# Variants of a minibinder against a bacterial PilZ domain-containing protein

The target was a bacterial PilZ domain-containing protein, possibly a single domain of it. Its binding site combined nonpolar helix and strand residues, several charged side chains and an extended loop.

Target sequence: MAETMDPHSIVVVSLHSPKERLWGELLDVSSAGVTLRGIDLGSFDHFVSEVLHPEGDRIGLPTLFFPMLRIERIALDEARGSVPSLAETFEKKVGRSLVDYLAQFA

Starting minibinder, 78 residues: PLKGLTEDEREDVINEDIAPRLREFVKKLPKSLSPAEREERISERAVELMKEYFGPDESPDDIIFAYEAKGLLLQVFN

The predicted pose of the binder on its target:
């Protein structure tokens, strides 16, 4: 059995009520909910900009918890054919891998 | 290209119009293709369909476009 959704995997979490999409590092999945070190998907470009042009202290990804009742799905952030992963997009724009960048905040 | 759609409306177009066309494309692919070749052709077609319905990606790194294309692939393969 492949381990495709391990803790610390980079994922996109889709929520409902209301609809939201979050991107980040999966920290925990339990019957109560999901803990994600991440941001709203629409804030991805802003996050990249802040990493490239910091106005102060280095920024990481905040830790968020979502109750299971709000979870629609968790999808692994992976490339599929010609469609890149968001982690790959981060590395292309920033010049450093996401894993290396986030390690400074562990 | 469709403009001004809400997220729900975009999702409806993807489910009702784009996904069925992608599924038909997949049925016609040569069975001799390797899994990697199949995935690449399917993802290329998915991107083509997304552009047809929602317009061309004005940025090569449009994150929302890339995310929606991956969602379409997951819907069609799984």
């Amino acid at each position: 059995m492949a381990e495709t959704m391990d803790p610390h995997s980079i994922v996109v979490v889709s929520l409902h009520s209301p609809k939201e999409r979050l991107w980040g590092e999966l920290l925990d999945v339990s019957s109560a909910g999901v803990t994600l070190r991440g941001i709203d998907l629409g804030s991805f470009d802003h996050f990249v900009s802040e990493v490239l042009h910091p106005e102060g202290d280095r920024i990481g990804l905040p830790t968020l918890f979502f109750p299971m009742l709000r979870i629609e799905r968790i999808a692994l952030d992976e490339a599929r054919g010609s469609v890149p992963s968001l982690a790959e997009t981060f590395e292309k724009k920033v010049g450093r891998s996401l894993v290396d960048y986030l390690a400074q905040f562990a | 290209p469709l403009k001004g759609l809400t997220e729900d409306e975009r999702e409806d177009v993807i489910n009702e119009d784009i996904a069925p066309r992608l599924r038909e494309f997949v049925k016609k692919l040569p069975k001799s293709l390797s899994p990697a070749e199949r995935e690449e052709r399917i993802s290329e077609r998915a991107v083509e369909l997304m552009k047809e319905y929602f317009g061309p990606d004005e940025s090569p790194d449009d994150i929302i476009f890339a995310y929606e294309a991956k969602g379409l692939l997951l819907q069609v393969f799984n």

All structures and binding effects were computed, and none was measured. Each mutant was made from, and compared with, the best design so far, called the incumbent.

## Helix 3 and the loop-facing side of helix 2

The I63P mutation, at the start of binder helix 3, was predicted to leave the binder far better able to bind the target. Isoleucine had rested against target F44, L86 and T89; proline kept F44 and L86 and exchanged T89 for L41. Binder P60 also reached target P84, and binder K70 gained a hydrogen bond to that residue's backbone. Proline is well tolerated in the first turn of a helix, and its rigid ring may have seated this segment better on the nonpolar patch, even though binder D62 drew near the like-charged target D45. This mutant became the incumbent.

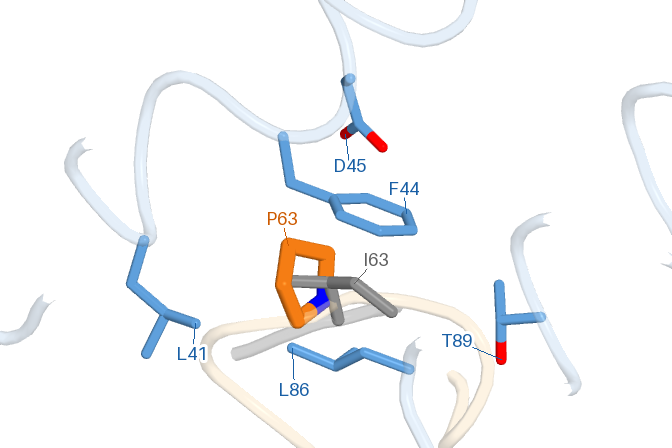
I63P with target L41, F44, D45, L86 and T89, showing the old side chain in gray, the new one in orange and target residues in blue. Here and below, any dashes link polar atoms that lie close in one sampled model; a bond that most other predictions lack is treated as absent in the text.

When E39S was introduced in helix 2, the modelled complex was much weaker. Glutamate had lain along target R80 and G81 and formed a salt bridge with R80, whereas serine only grazed G81. The short side chain probably could not cover this part of the loop.

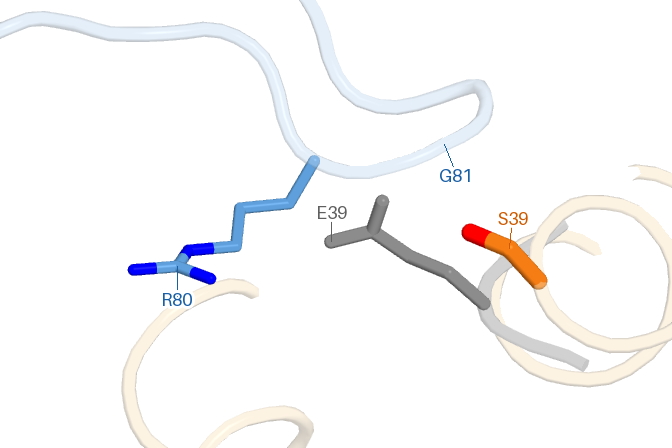
E39S with target R80 and G81.

The predicted effect of Y67E in helix 3, judged against the incumbent, was neutral. Glutamate retained contact with target V12 and L41, but lost the tyrosine's hydrogen bonds to target S14, R21 and R73 and sat near the target's acidic D77. A new salt bridge from binder E68 to target R21 may have offset these costs. The incumbent kept its tyrosine.

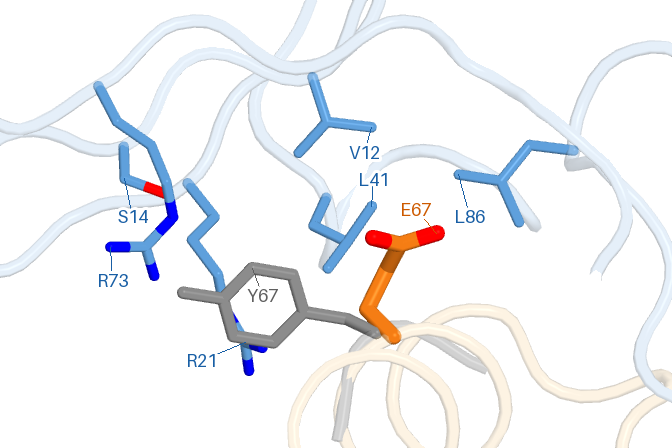
Y67E among target V12, S14, R21, L41, R73 and L86.

For E39W, computed affinity was sharply down. Despite its size, tryptophan made only glancing contact with target G81 and replaced neither the packing nor the salt bridge at target R80. Binder E11 also lost its salt bridge to target K19. Bulk apparently did not help unless it fitted against the loop.

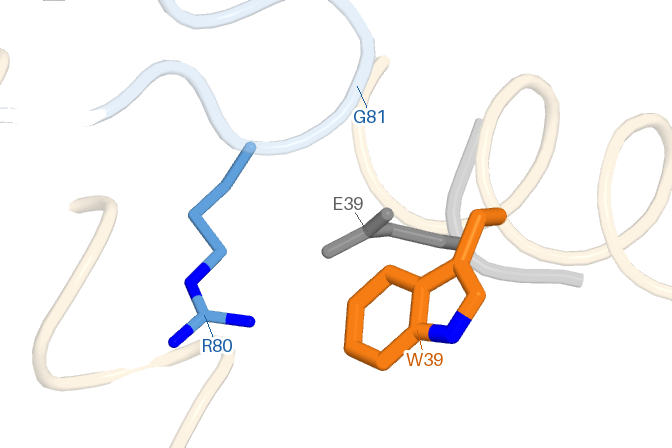
E39W beside target R80 and G81.

With K70W in helix 3, the binder was expected to bind much less strongly. Lysine had paired with target D77, hydrogen-bonded to the backbone of target E78 and P84, and touched V83. Tryptophan kept the E78 bond and spread over target R80, V83, S85 and L86, but the D77 and P84 interactions disappeared, as did the salt bridge from binder E39 to R80. Broader packing seemed a poor substitute for an amino group held among oxygen atoms.

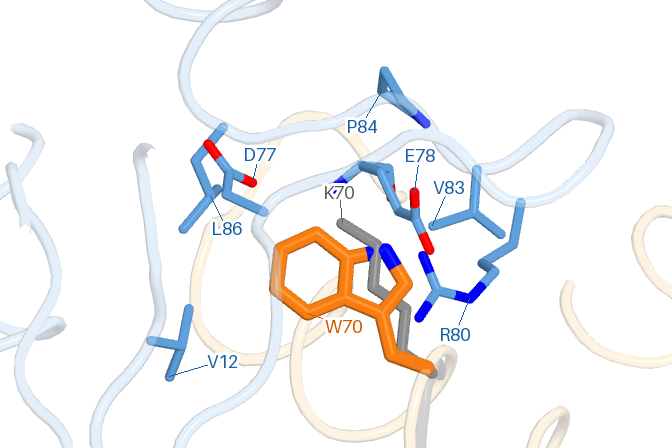
K70W with target V12, D77, E78, R80, V83, P84 and L86.

The K70Y mutant was likewise predicted to be far less able to bind. Tyrosine merely brushed target E78, and the losses extended to binder E39, P63 and Y67, which each gave up an interaction, with target R80, L86 and R73 respectively. Both aromatic replacements thus suggested that the lysine helped position the surrounding interface.

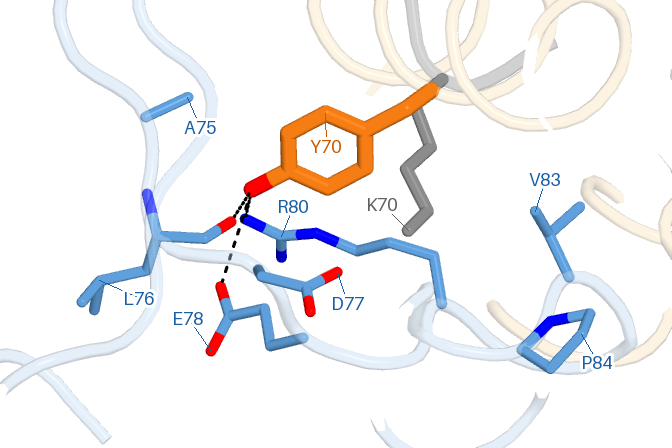
K70Y with target A75, L76, D77, E78, R80, V83 and P84.

## The start of helix 3 and the preceding loop

When I64L was introduced in helix 3, the modelled complex was about as tight as before. Isoleucine had leaned on target L41, while leucine only skimmed L41 and R21. A few other contacts lapsed, including the salt bridge from binder D8 to target K19. The exact shape of this nonpolar side chain appeared to matter little, and the mutation was not kept.

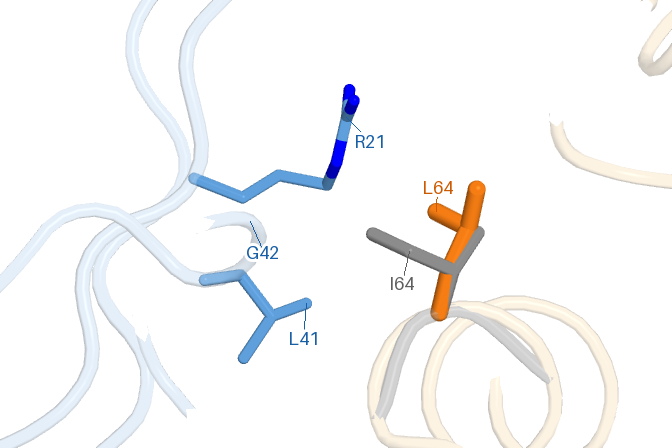
I64L near target R21, L41 and G42.

The computed effect of P60F, in the loop before helix 3, was a large reduction in binding. Phenylalanine preserved the proline's contacts with target V83 and P84 and added S82, while binder D61 gained contact with target K93. These contacts did not explain the result. One possibility was that the loop relied on proline to restrict its backbone.

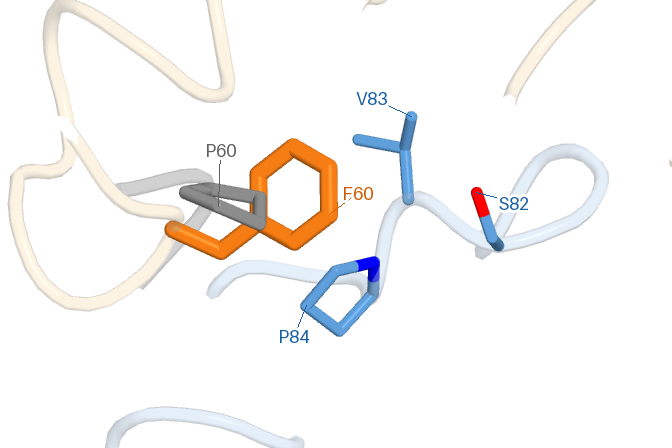
P60F with target S82, V83 and P84.

## Helix 2 along the target loop

Predicted affinity fell steeply with E39K. Lysine lost the packing and salt bridge at target R80 and scarcely reached G81, and binder Y67 lost its hydrogen bond to target S14. Repulsion from the arginine may have kept an otherwise long, flexible side chain from settling on the loop.

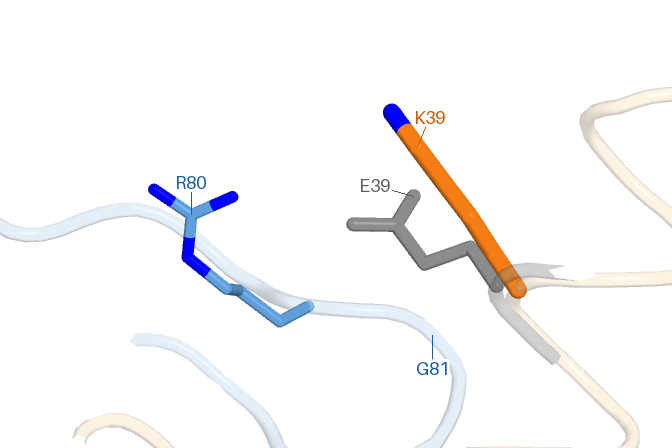
E39K beside target R80 and G81.

Edited by V47I in helix 2, the binder was expected to bind more strongly. Valine had hardly reached target V83, whereas isoleucine, one carbon larger, fitted against both S82 and V83. The closer fit probably outweighed the loss of polar links from binder E11 to target K19 and from binder Y67 to target S14. I63P/V47I became the incumbent.

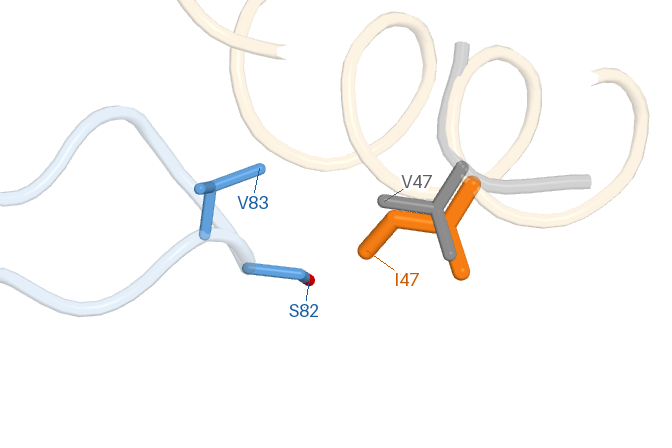
V47I with target S82 and V83.

## The end of helix 3, and helix 1

The L74D mutation in helix 3 was predicted to leave the binder about as able to bind as the new incumbent. Leucine had made no consistent target contact, and aspartate formed salt bridges with target R73 and R80. Surface ion pairs often repay little more than the cost of shedding water, which may explain the lack of gain. The mutation was not carried forward.

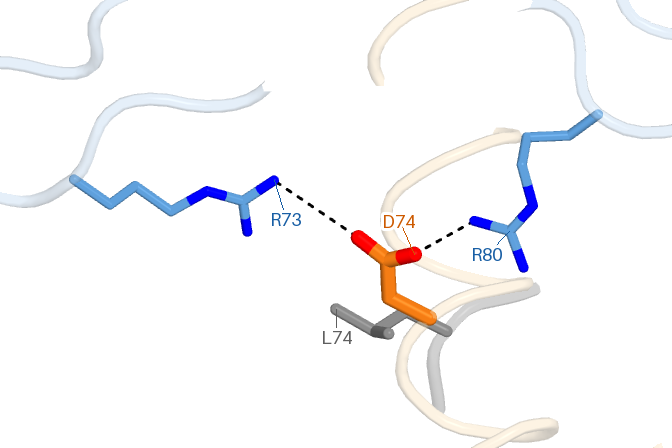
L74D with target R73 and R80.

When F77L was introduced at the end of helix 3, predicted binding was essentially no different. Leucine gave up most of the ring's contact with target R80, while binder Y67 regained its hydrogen bond to target S14. The aromatic contact appeared dispensable, though the incumbent retained it.

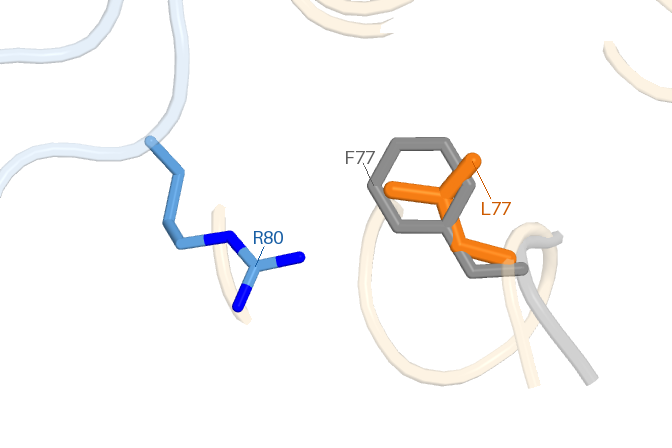
F77L beside target R80.

The modelled effect of E11L in helix 1 was neutral. In this incumbent the glutamate had only marginal contact with target K19, and leucine found no stable partner, so there was probably little to lose.

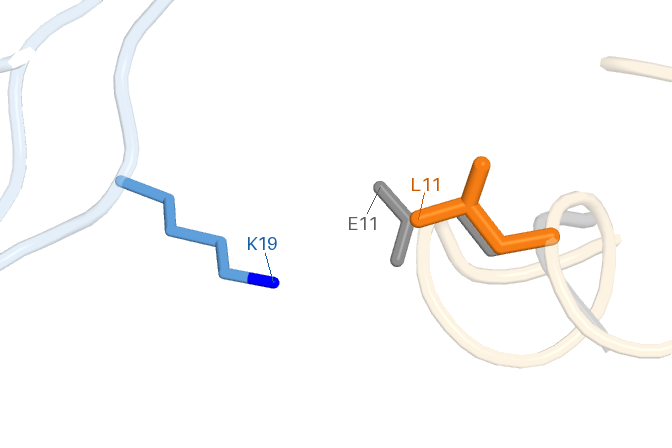
E11L near target K19.

Computed affinity also stayed flat with K27A, further along helix 1. Neither lysine nor alanine engaged the target consistently, as expected of a position outside the interface. Neither helix 1 mutation was retained.

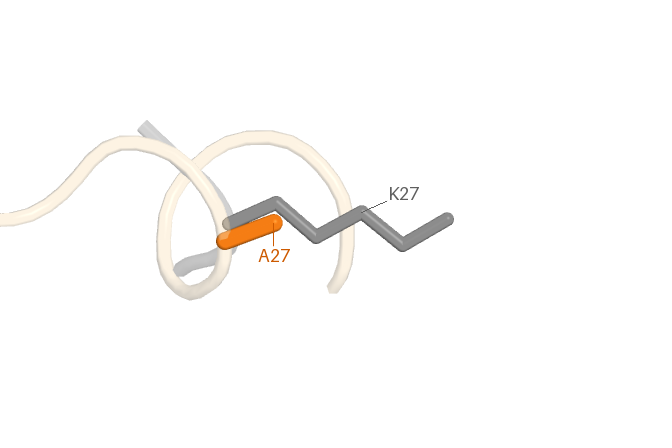
K27A, with no target residue close enough to be drawn.

## Helices 2 and 3 around target R80 to V83

With A69K in helix 3, the binder was expected to bind far less strongly. Alanine had sat against target V83, but the mutant could not be placed reliably on the target, so its contacts were unknown. A long, charged side chain plausibly did not fit a nonpolar space suited to a methyl group.

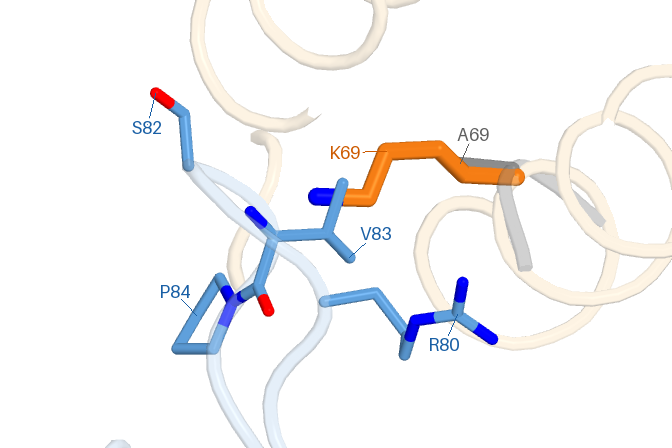
A69K laid onto the earlier design's pose, with target R80, S82, V83 and P84.

The I42A mutant, altered in helix 2, was predicted to be about as able to bind as the incumbent. Neither residue had a lasting target contact. Packing from binder E39 to target G81 and from binder F77 to target R80 lapsed without evident cost, and the incumbent stood.

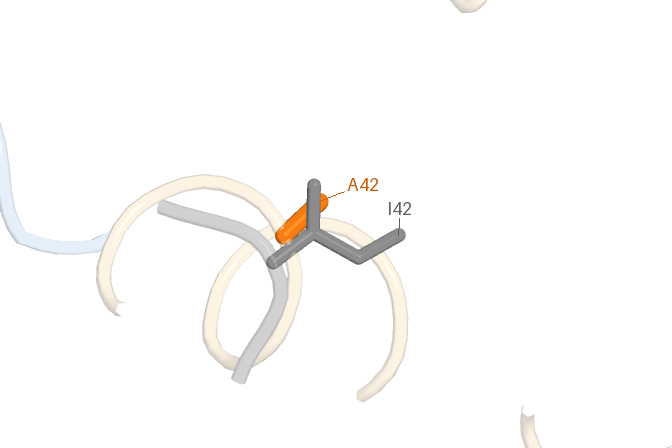
I42A, with no target residue within drawing range.

When E40S was introduced in helix 2, the modelled complex was neither clearly tighter nor weaker. Glutamate had hydrogen-bonded to target S82, and serine lay just within reach of target G81 and S82. That bond apparently contributed little, perhaps because water could replace it. The mutation was not adopted.

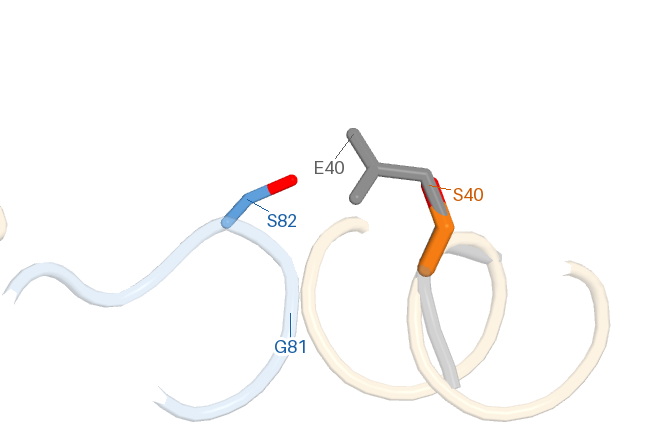
E40S with target G81 and S82.

The predicted effect of E39S, now judged against I63P/V47I, was a reduction in binding. Serine again lost the salt bridge and made only slight contact with target R80 and G81, and binder F77 also lost its packing against R80. The penalty was clear but smaller than before, possibly because binder I47 gave additional support to the same target loop.

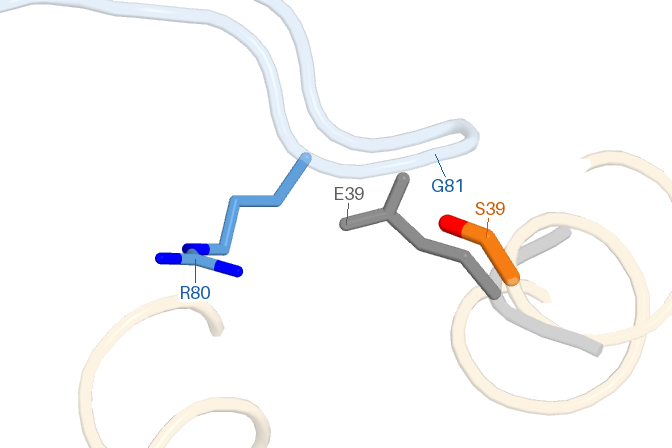
E39S shown with target R80 and G81.

For E39L, computed affinity was roughly level. Leucine could not form the salt bridge but preserved the packing against target R80 and G81, which serine, tryptophan and lysine had all lost. This suggested that covering the loop mattered more than carrying a negative charge, although leucine was examined only in the presence of V47I. The incumbent kept its glutamate.

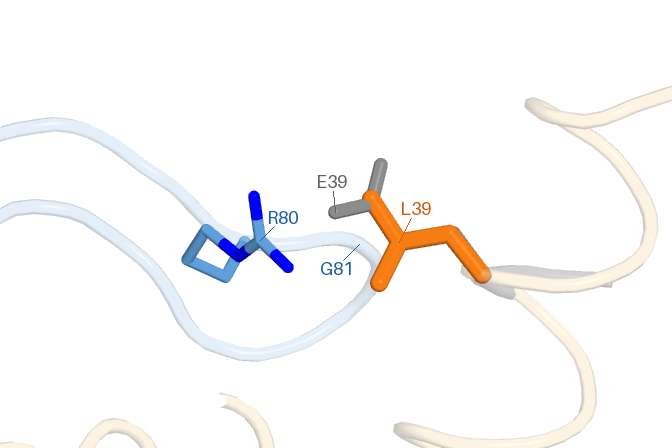
E39L with target R80 and G81.

## The whole interface

The best design in the series was I63P/V47I. It was predicted to bind far better than the starting design, and its interface was modelled with confidence.

Final sequence: PLKGLTEDEREDVINEDIAPRLREFVKKLPKSLSPAEREERISERAIELMKEYFGPDESPDDPIFAYEAKGLLLQVFN

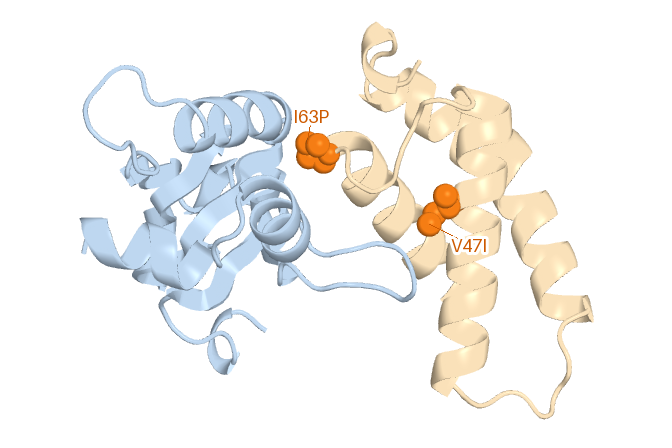
The final complex, with the target in pale blue, the binder in pale orange and the side chains changed by I63P/V47I as orange spheres.

The predictions favored a binder that fitted closely against two target surfaces. On the nonpolar patch of target L41, F44 and L86, they preferred proline to isoleucine at binder position 63. Along the target loop from D77 to P84, they favored isoleucine at binder position 47, a small alanine at 69, proline at 60, and a side chain at 39 able to lie against R80 and G81, either glutamate or leucine. Lysine at binder position 70 appeared to be the key polar anchor, pairing with target D77 and bonding to the loop's backbone.

The predictions disfavored the aromatic residues tried at binder positions 39, 60 and 70, lysine at 39 or 69, and serine at 39. Binder positions 11, 27, 40, 42, 64, 67, 74 and 77 each tolerated the one substitution examined. Added salt bridges or larger contact surfaces did not in themselves improve predicted binding; the models favored side chains sized to the target surface, with the interactions of binder K70 left intact.